# Nanobody mutations at the surface of a bacterial PilZ domain

A tryptophan on a helix, flanked by glutamates and an arginine, was the most distinctive residue of the site examined on this bacterial PilZ domain-containing protein. A strand near the target's N-terminus and a leucine-proline loop lay nearby. The binder was a 113-residue nanobody. All structures and binding outcomes described here were computed rather than measured.

Target sequence: MPAQTLRTTLARDAREPVLLDLPTITYAGQSLAIRLVLRLDEQRIWRGKLQFQAAEVDVPRETFEIFCGAREQDLWESVRSLREHHFRDLYRSLE

Starting nanobody: QVQLQESGGGLVQPGGSLRLSCAASGTSENILPDGWYRQAPGKERELVASIMAAGTMEYAESVEGRFTISRDNVKNTLYLQMNSLKPEDTAMYYCRDIFTDSWGQGTQVTVSS

The predicted pose of the binder on its target:
């Protein structure tokens, strides 16, 4: 079915990233904090990356911008499609 | 788990107004409902309005200028102010939290002369 016509606005400066806390997960017996970093790029594409923060680590590990979408909602659909093991795999890959 | 409960529906005449509320409860601090959807008989569920975490707001073209979405982050409550209601707005209205993919059970809005 074709999508309905939507009118979209953004109430804040779209160029500044927004950091959003996701549920924590457990990795190797320790709590791992996860943030989603969202921004709207110059082509009006939403970009998202993950930051992982372990309790005793000074500098968080960060992915590239692995999520994108024409609408913020589309980006969130991509994020919620990930399971806990996907987050663990991503974190492990950033050593 | 997040639980969402809609309220505020009812029967109203054309040109009337209603205010829908969606209260969120659960154990997660990221329980922030973000969207109102509607489904009329024989039609697919469609987005009416959304207010996303980064501040993006979207309205169906058919409701823009008549409906206003808002959220009270202290009460974890999403609102939809519906003005200048038309018979084609008749539907079951649902709220959603996209992150948990949670839906409410719906509140009926009927616009009839």
């Amino acid at each position: 079915m074709p999508a309905q016509t939507l009118r979209t606005t953004l109430a804040r400066d779209a160029r500044e990233p927004v950091l959003l806390d996701l549920p924590t997960i457990t990795y190797a017996g320790q709590s791992l904090a996860i943030r989603l970093v969202l921004r709207l790029d110059e082509q009006r594409i939403w970009r998202g990356k993950l930051q992982f923060q372990a309790a005793e680590v000074d500098v968080p590990r960060e992915t590239f911008e692995i999520f994108c979408g024409a609408r913020e909602q589309d980006l969130w659909e991509s994020v919620r499609s990930l399971r806990e093991h996907h987050f663990r795999d991503l974190y492990r890959s950033l050593e | 788990q997040v639980q969402l409960q809609e309220s505020g529906g009812g029967l109203v005449q054309p040109g009337g107004s209603l205010r829908l509320s969606c209260a969120a409860s659960g154990t997660s601090e990221n329980i922030l409902p973000d969207g109102w959807y509607r489904q009329a008989p024989g039609k697919e569920r469609e987005l009416v309005a959304s207010i996303m975490a980064a501040g993006t707001m979207e309205y169906a073209e058919s409701v823009e200028g008549r409906f206003t979405i808002s959220r009270d982050n202290v009460k974890n409550t999403l609102y939809l102010q519906m003005n200048s209601l038309k018979p084609e707005d008749t539907a079951m209205y649902y709220c959603r939290d996209i992150f948990t993919d949670s839906w409410g059970q719906g509140t009926q809005v009927t616009v009839s002369s």

Numbering runs sequentially along each chain, without an antibody numbering scheme. In the starting model, the nanobody's CDR2 ran along the target's strand and reached Glu72 on its helix, while CDR3 met the target's Trp76, Glu77 and Arg80. Each variant was made from, and compared with, the best design at that point, called the template.

## CDR2 and CDR3 along the target's helix

The first variant combined A54E, G55Y, Y59F and I98R, and was predicted to reduce binding sharply. In the template, Ala54 touched the target's Trp46 and made a backbone hydrogen bond to its Glu72. Gly55 skirted the target's residues 9 to 11, Tyr59 paired backbones with its Arg7, and Ile98 lay against its helix. The variant had no reliable pose. Crowding in CDR2 and like charges near the target's Glu72 and Arg80 were plausible causes, but could not be separated.

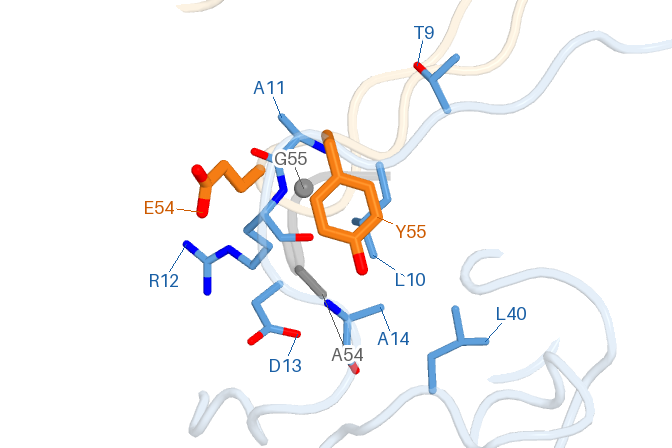
G55Y and A54E overlaid on the template's pose near the target's Thr9, Leu10 and Ala11, with old side chains gray, new ones orange and target residues blue. The close-ups each come from a single predicted structure, whose polar contacts are dashed; a bond that most other predictions lack is treated as absent in the text.

With I98S, the predicted interaction suffered. Ile98 had rested against the target's Gln73, Trp76 and Glu77, with a backbone hydrogen bond to its Arg80. The serine variant could not be placed with confidence. A small polar side chain probably covered too little of the indole ring and the aliphatic stems around it.

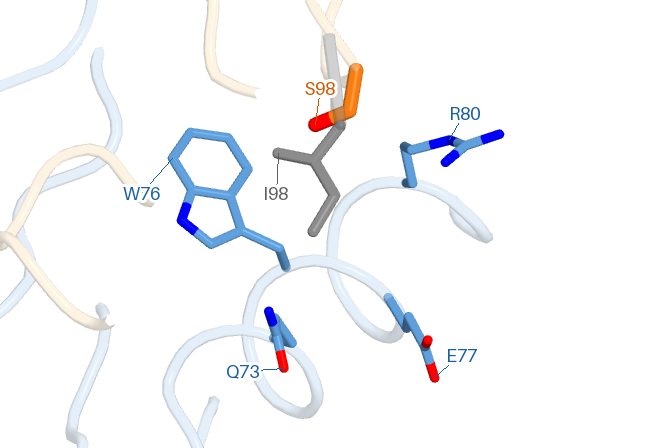
I98S beside the target's Gln73, Trp76, Glu77 and Arg80.

Checked in silico, F99I looked neutral. Phe99 had contacted the target's Leu22, Pro23 and Trp76, and isoleucine kept all but Leu22. Elsewhere, the salt bridge from the binder's Asp101 to the target's Arg80 disappeared, and CDR2 lost some contact with the helix. An aromatic ring seemed dispensable here when another hydrophobic side chain still reached Trp76. The starting design remained the template.

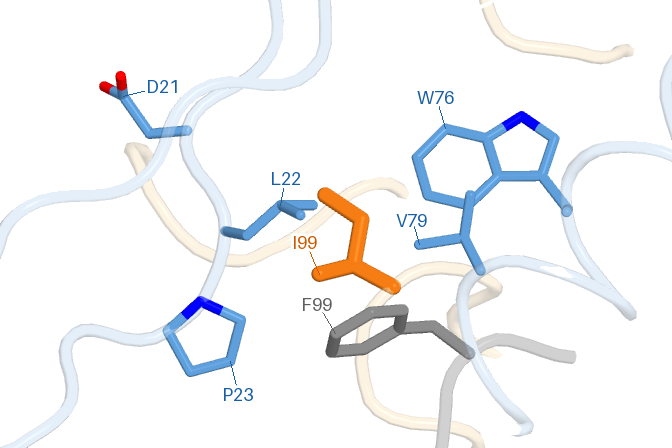
F99I near the target's Leu22, Pro23 and Trp76.

Predicted binding after M52W, Y59I, I98F and F99L together was stronger. Trp52 covered the target's Glu72, Gln73 and Trp76, as methionine had, and Ile59 preserved the backbone pairing with its Arg7. Phe98 traded contact with the target's Gln73 for side-chain contact with its Arg80, while Leu99 touched only its Trp76.

The binder's Tyr37 lost a hydrogen bond to the target's Gln73, and its Glu58 lost a salt bridge to the target's Arg71. Broader aromatic coverage of the helix may have outweighed these losses, although no single mutation could be credited. This variant became the template.

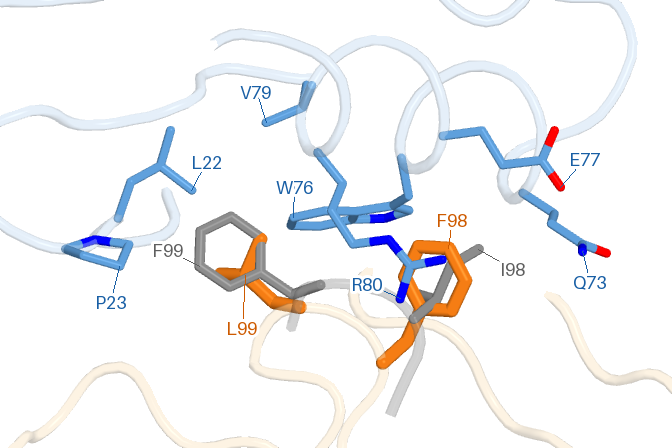
I98F and F99L beside the target's Pro23, Trp76, Glu77 and Arg80.

## The CDR2 turn at Leu38 and Trp46

A54N was predicted to reduce binding severely. The methyl group of Ala54 sat against the target's Leu38 and Trp46, with its backbone hydrogen-bonded to the target's Glu72. No dependable complex emerged with asparagine. Its amide was presumably both too large and too polar for this hydrophobic recess.

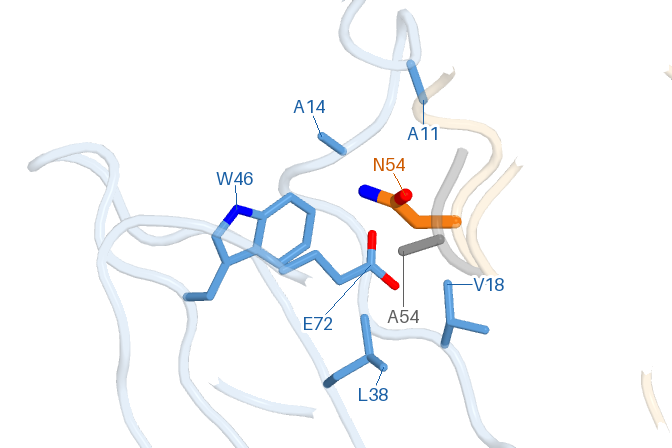
A54N near the target's Leu38, Trp46 and Glu72.

The modelled interaction also suffered badly with A54W, which left the pose uncertain. Tryptophan is largely nonpolar and might have complemented the target's Leu38 and Trp46 given enough room. Together with the asparagine result, this suggested that size was the main limit, so Ala54 was retained.

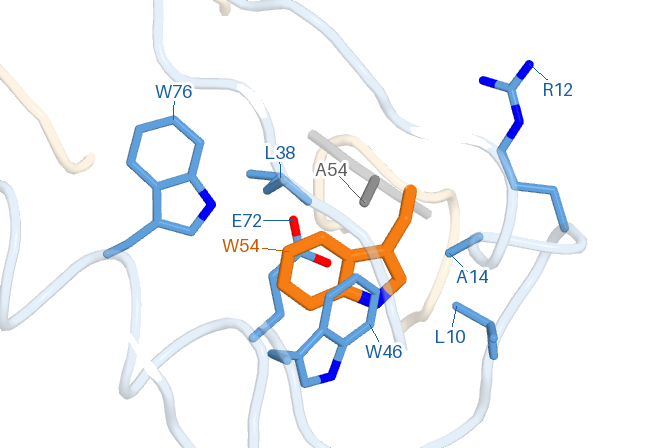
A54W overlaid on the template's pose, among the target's Leu38, Trp46 and Glu72.

## CDR3 opposite Arg80

In silico, R96Y looked like an improvement. The binder's Arg96 had formed a salt bridge with the target's Glu77 in the starting design, but in the current template its only notable feature was its closeness to the target's Arg80, another positive charge. Tyr96 hydrogen-bonded to that arginine instead. Replacing a likely repulsion with a neutral polar partner offered a reasonable explanation, and the mutation was carried forward.

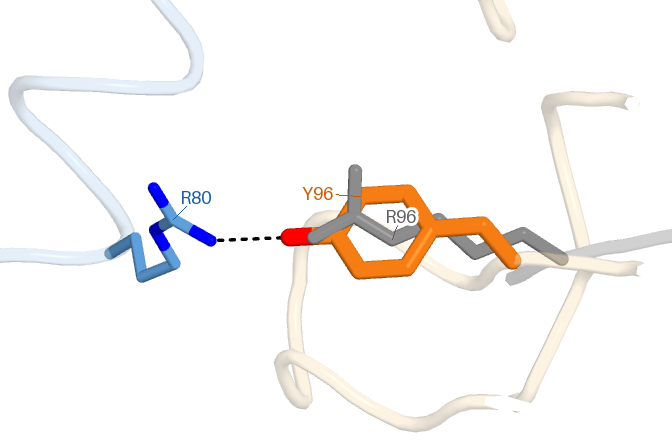
R96Y opposite the target's Arg80.

## CDR2 between Leu20 and the N-terminal strand

Predicted binding after N30I, W52T, A53N and M57T was much weaker. In the template, Asn30 of CDR1 touched the target's Asp21, Trp52 covered its helix, Ala53 contacted its Leu20 and Trp76, and Met57 paired backbones with its Thr9. The variant's position was unresolved. Shrinking Trp52 may have uncovered much of the helix, but any of the four mutations could have contributed.

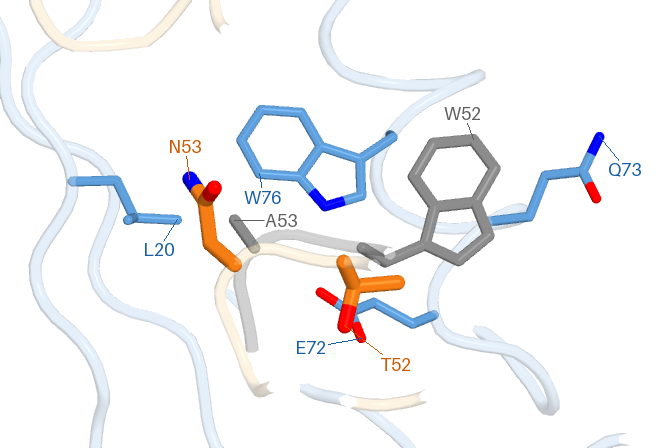
A53N and W52T overlaid on the template's pose, near the target's Leu20, Glu72, Gln73 and Trp76.

A53Y was predicted to leave binding essentially unchanged. Tyrosine kept alanine's contact with the target's Leu20 and its backbone hydrogen bond to Glu72, but no longer touched the target's Trp76. Unlike its neighbour at 54, this position apparently had room for a large side chain. The template was kept.

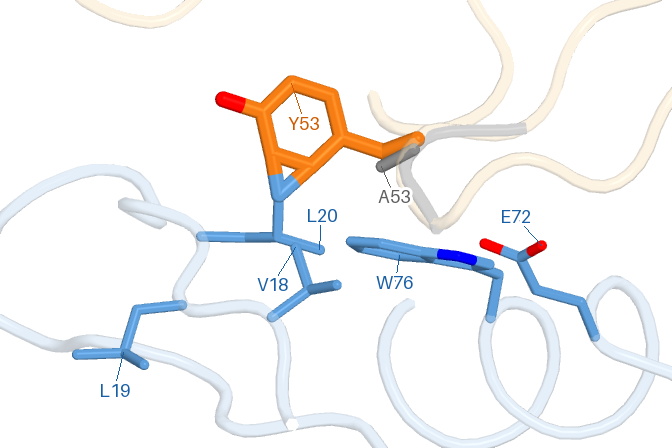
A53Y beside the target's Leu20, Glu72 and Trp76.

With A53K, the modelled interaction benefited. Lysine had the same partners as alanine: the target's Leu20 and Trp76, and its Glu72 through the backbone. The binder's Ala54 also gained contact with Glu72. No new salt bridge appeared, and the contacts explained the gain only in part. A flexible aliphatic stem, or a positive charge near an acidic region, may have helped. Lys53 entered the template.

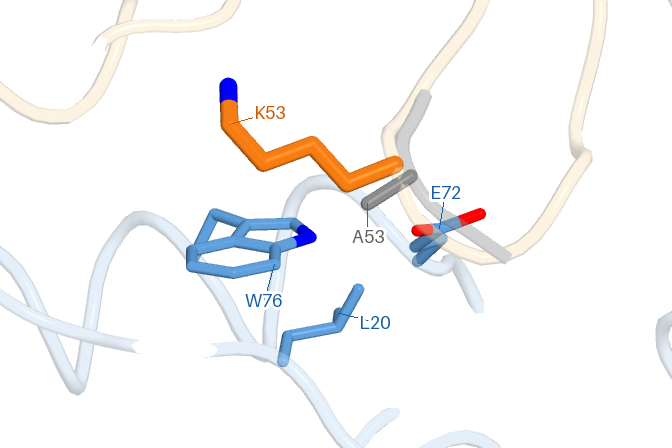
A53K beside the target's Leu20, Glu72 and Trp76.

Checked on its own, G55Y looked like a major setback for predicted binding. Gly55 now formed a backbone-to-backbone hydrogen bond with the target's Ala11, whereas the tyrosine variant yielded no trustworthy arrangement. Glycine allows a close approach and backbone angles that other residues adopt poorly, and a bulky ring may have compromised either.

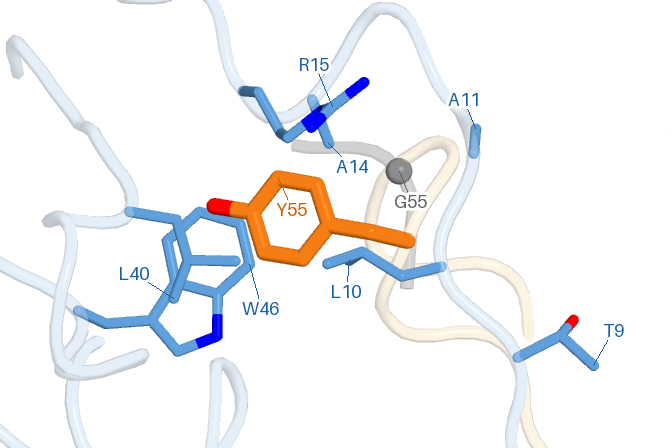
G55Y overlaid on the template's pose, near the target's Thr9, Leu10, Ala11 and Trp46.

Predicted binding after K53R was about the same. Arginine reproduced lysine's contacts with the target's Leu20, Trp76 and Glu72. This was consistent with a preference for a long, positively charged side chain, whichever group carried the charge. Lysine stayed.

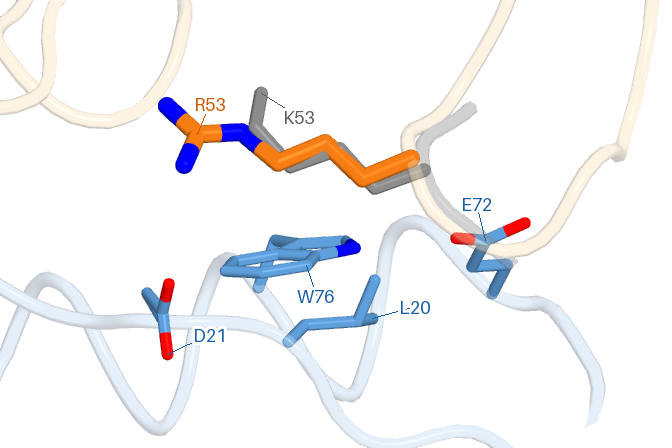
K53R near the target's Leu20, Glu72 and Trp76.

I59T was predicted to have little effect. Threonine, like isoleucine and the original tyrosine, paired with the target's Arg7 through the backbone. That bond needs no particular side chain, which probably explained the tolerance. The template kept Ile59.

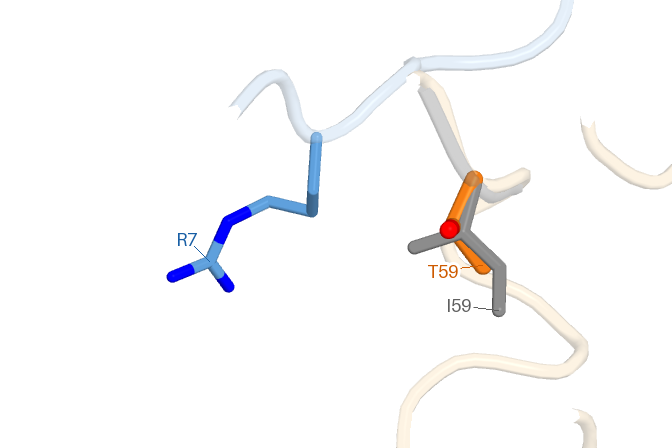
I59T next to the target's Arg7.

## The faces around Glu72 and Trp76

When K53Y, T56A, M57T and L99F were combined, the predicted interaction suffered greatly. Tyr53 kept lysine's contacts, and Phe99 reached the target's Leu22 and Pro23 as well as its Trp76. However, Thr56 had held the target's Glu72 through both side-chain and backbone hydrogen bonds, and Ala56 only grazed it. Thr57 lost the backbone pairing with the target's Thr9, and Ala54 lost some contact with Glu72. Loosening of CDR2 was the likeliest cause, though no mutation was isolated, and the wider contact in CDR3 did not compensate.

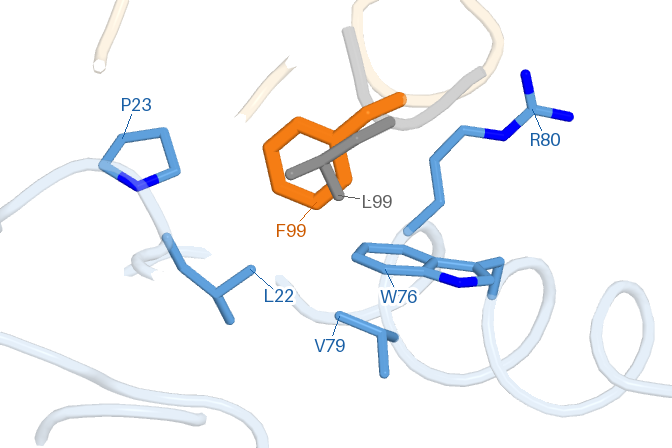
L99F beside the target's Leu22, Pro23 and Trp76.

In silico, the combination of N30I, W52T, M57T and I59Y looked far weaker. No credible pose remained to show the fate of the contacts with the target's Asp21, helix, Thr9 and Arg7. Tyr59 had been compatible with the starting interface, so suspicion fell on the other mutations. All three had appeared together in an earlier, similarly poor variant, and their effects remained entangled.

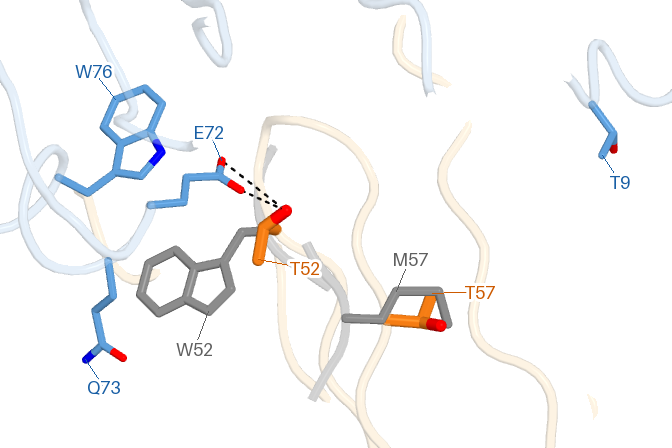
W52T and M57T near the target's Thr9, Glu72, Gln73 and Trp76.

Predicted binding after F98R was much weaker. Arg98 kept the backbone hydrogen bond to the target's Arg80 but lost phenylalanine's side-chain contacts with Trp76, Glu77 and Arg80. The binder's Tyr96 and Leu99 also lost their hold on the helix, and its Glu58 exchanged contact with the target's Thr8 for a hydrogen bond to Gln73. As with serine, the result suggested that position 98 needed a hydrophobic surface. Repulsion from the target's Arg80 may have added to the cost.

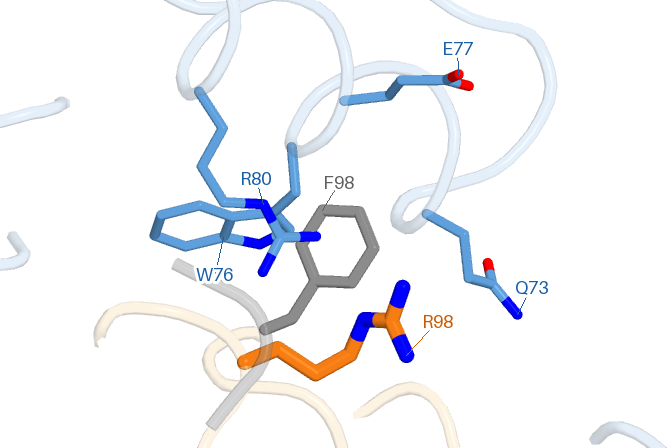
F98R beside the target's Trp76, Glu77 and Arg80.

The set E29N, G55A, T56R and L99V was predicted to reduce binding markedly. In the template, Glu29 hydrogen-bonded to the target's Thr24, Gly55 to its Ala11 and Thr56 to its Glu72, while Leu99 touched its Trp76. The variant could not be positioned reliably. Added bulk at 55 and 56 may have disturbed the turn despite arginine's complementary charge to Glu72, but this was not tested separately.

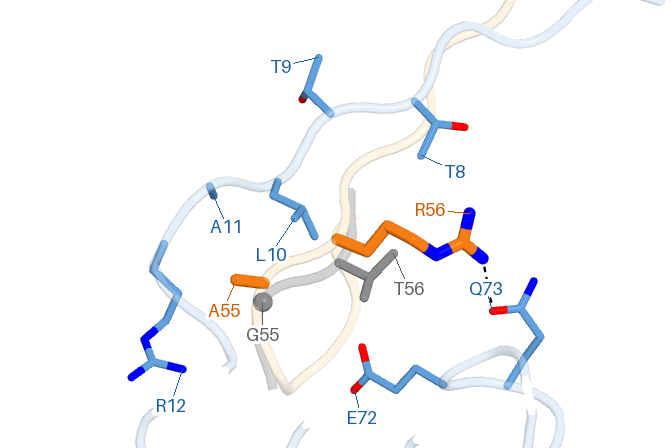
T56R and G55A near the target's Thr9, Leu10, Ala11 and Glu72.

## The complete interface

The best design overall was the template established by A53K. It carried M52W, A53K, Y59I, R96Y, I98F and F99L, had a confidently modelled interface, and was predicted to bind far better than the starting nanobody.

Final nanobody: QVQLQESGGGLVQPGGSLRLSCAASGTSENILPDGWYRQAPGKERELVASIWKAGTMEIAESVEGRFTISRDNVKNTLYLQMNSLKPEDTAMYYCYDFLTDSWGQGTQVTVSS

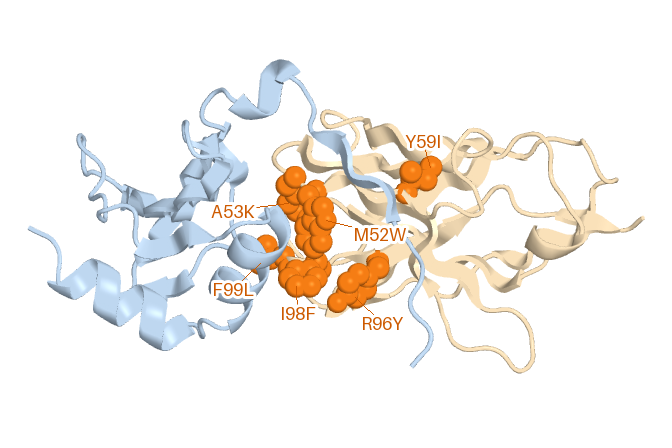
The final complex, with the target pale blue, the binder pale orange and side chains that differ from the start shown as orange spheres.

## What this target wants from a binder

The predictions favored hydrophobic coverage of the target's helix around Trp76. The best design supplied it with Trp52, Phe98 and Leu99, which arrived together. The evidence was clearest at binder position 98, where serine and arginine each fared poorly, while position 99 accepted an aliphatic residue. Opposite the target's Arg80, the models preferred a neutral hydrogen-bonding tyrosine to arginine at 96, and the binder's Asp101 provided a salt bridge.

In CDR2, the predictions favored a compact turn, with alanine at 54 against the target's Leu38 and Trp46, and glycine at 55 beside its Ala11. Position 53 was roomier and did best with lysine or arginine. Thr56 hydrogen-bonded to the target's Glu72 and appeared worth keeping, although it was only changed in combinations.

Along the target's strand, binder residues 57, 59 and 61 paired backbones with Thr9, Arg7 and Thr5, and the binder's Glu61 and Glu64 formed salt bridges with Arg7. The side chain at 59 tolerated change. The predictions argued against bulk at 54 or 55, small polar or charged residues at 98, positive charge facing the target's Arg80 and, more tentatively, changes that loosened CDR2 from its Glu72 and Thr9.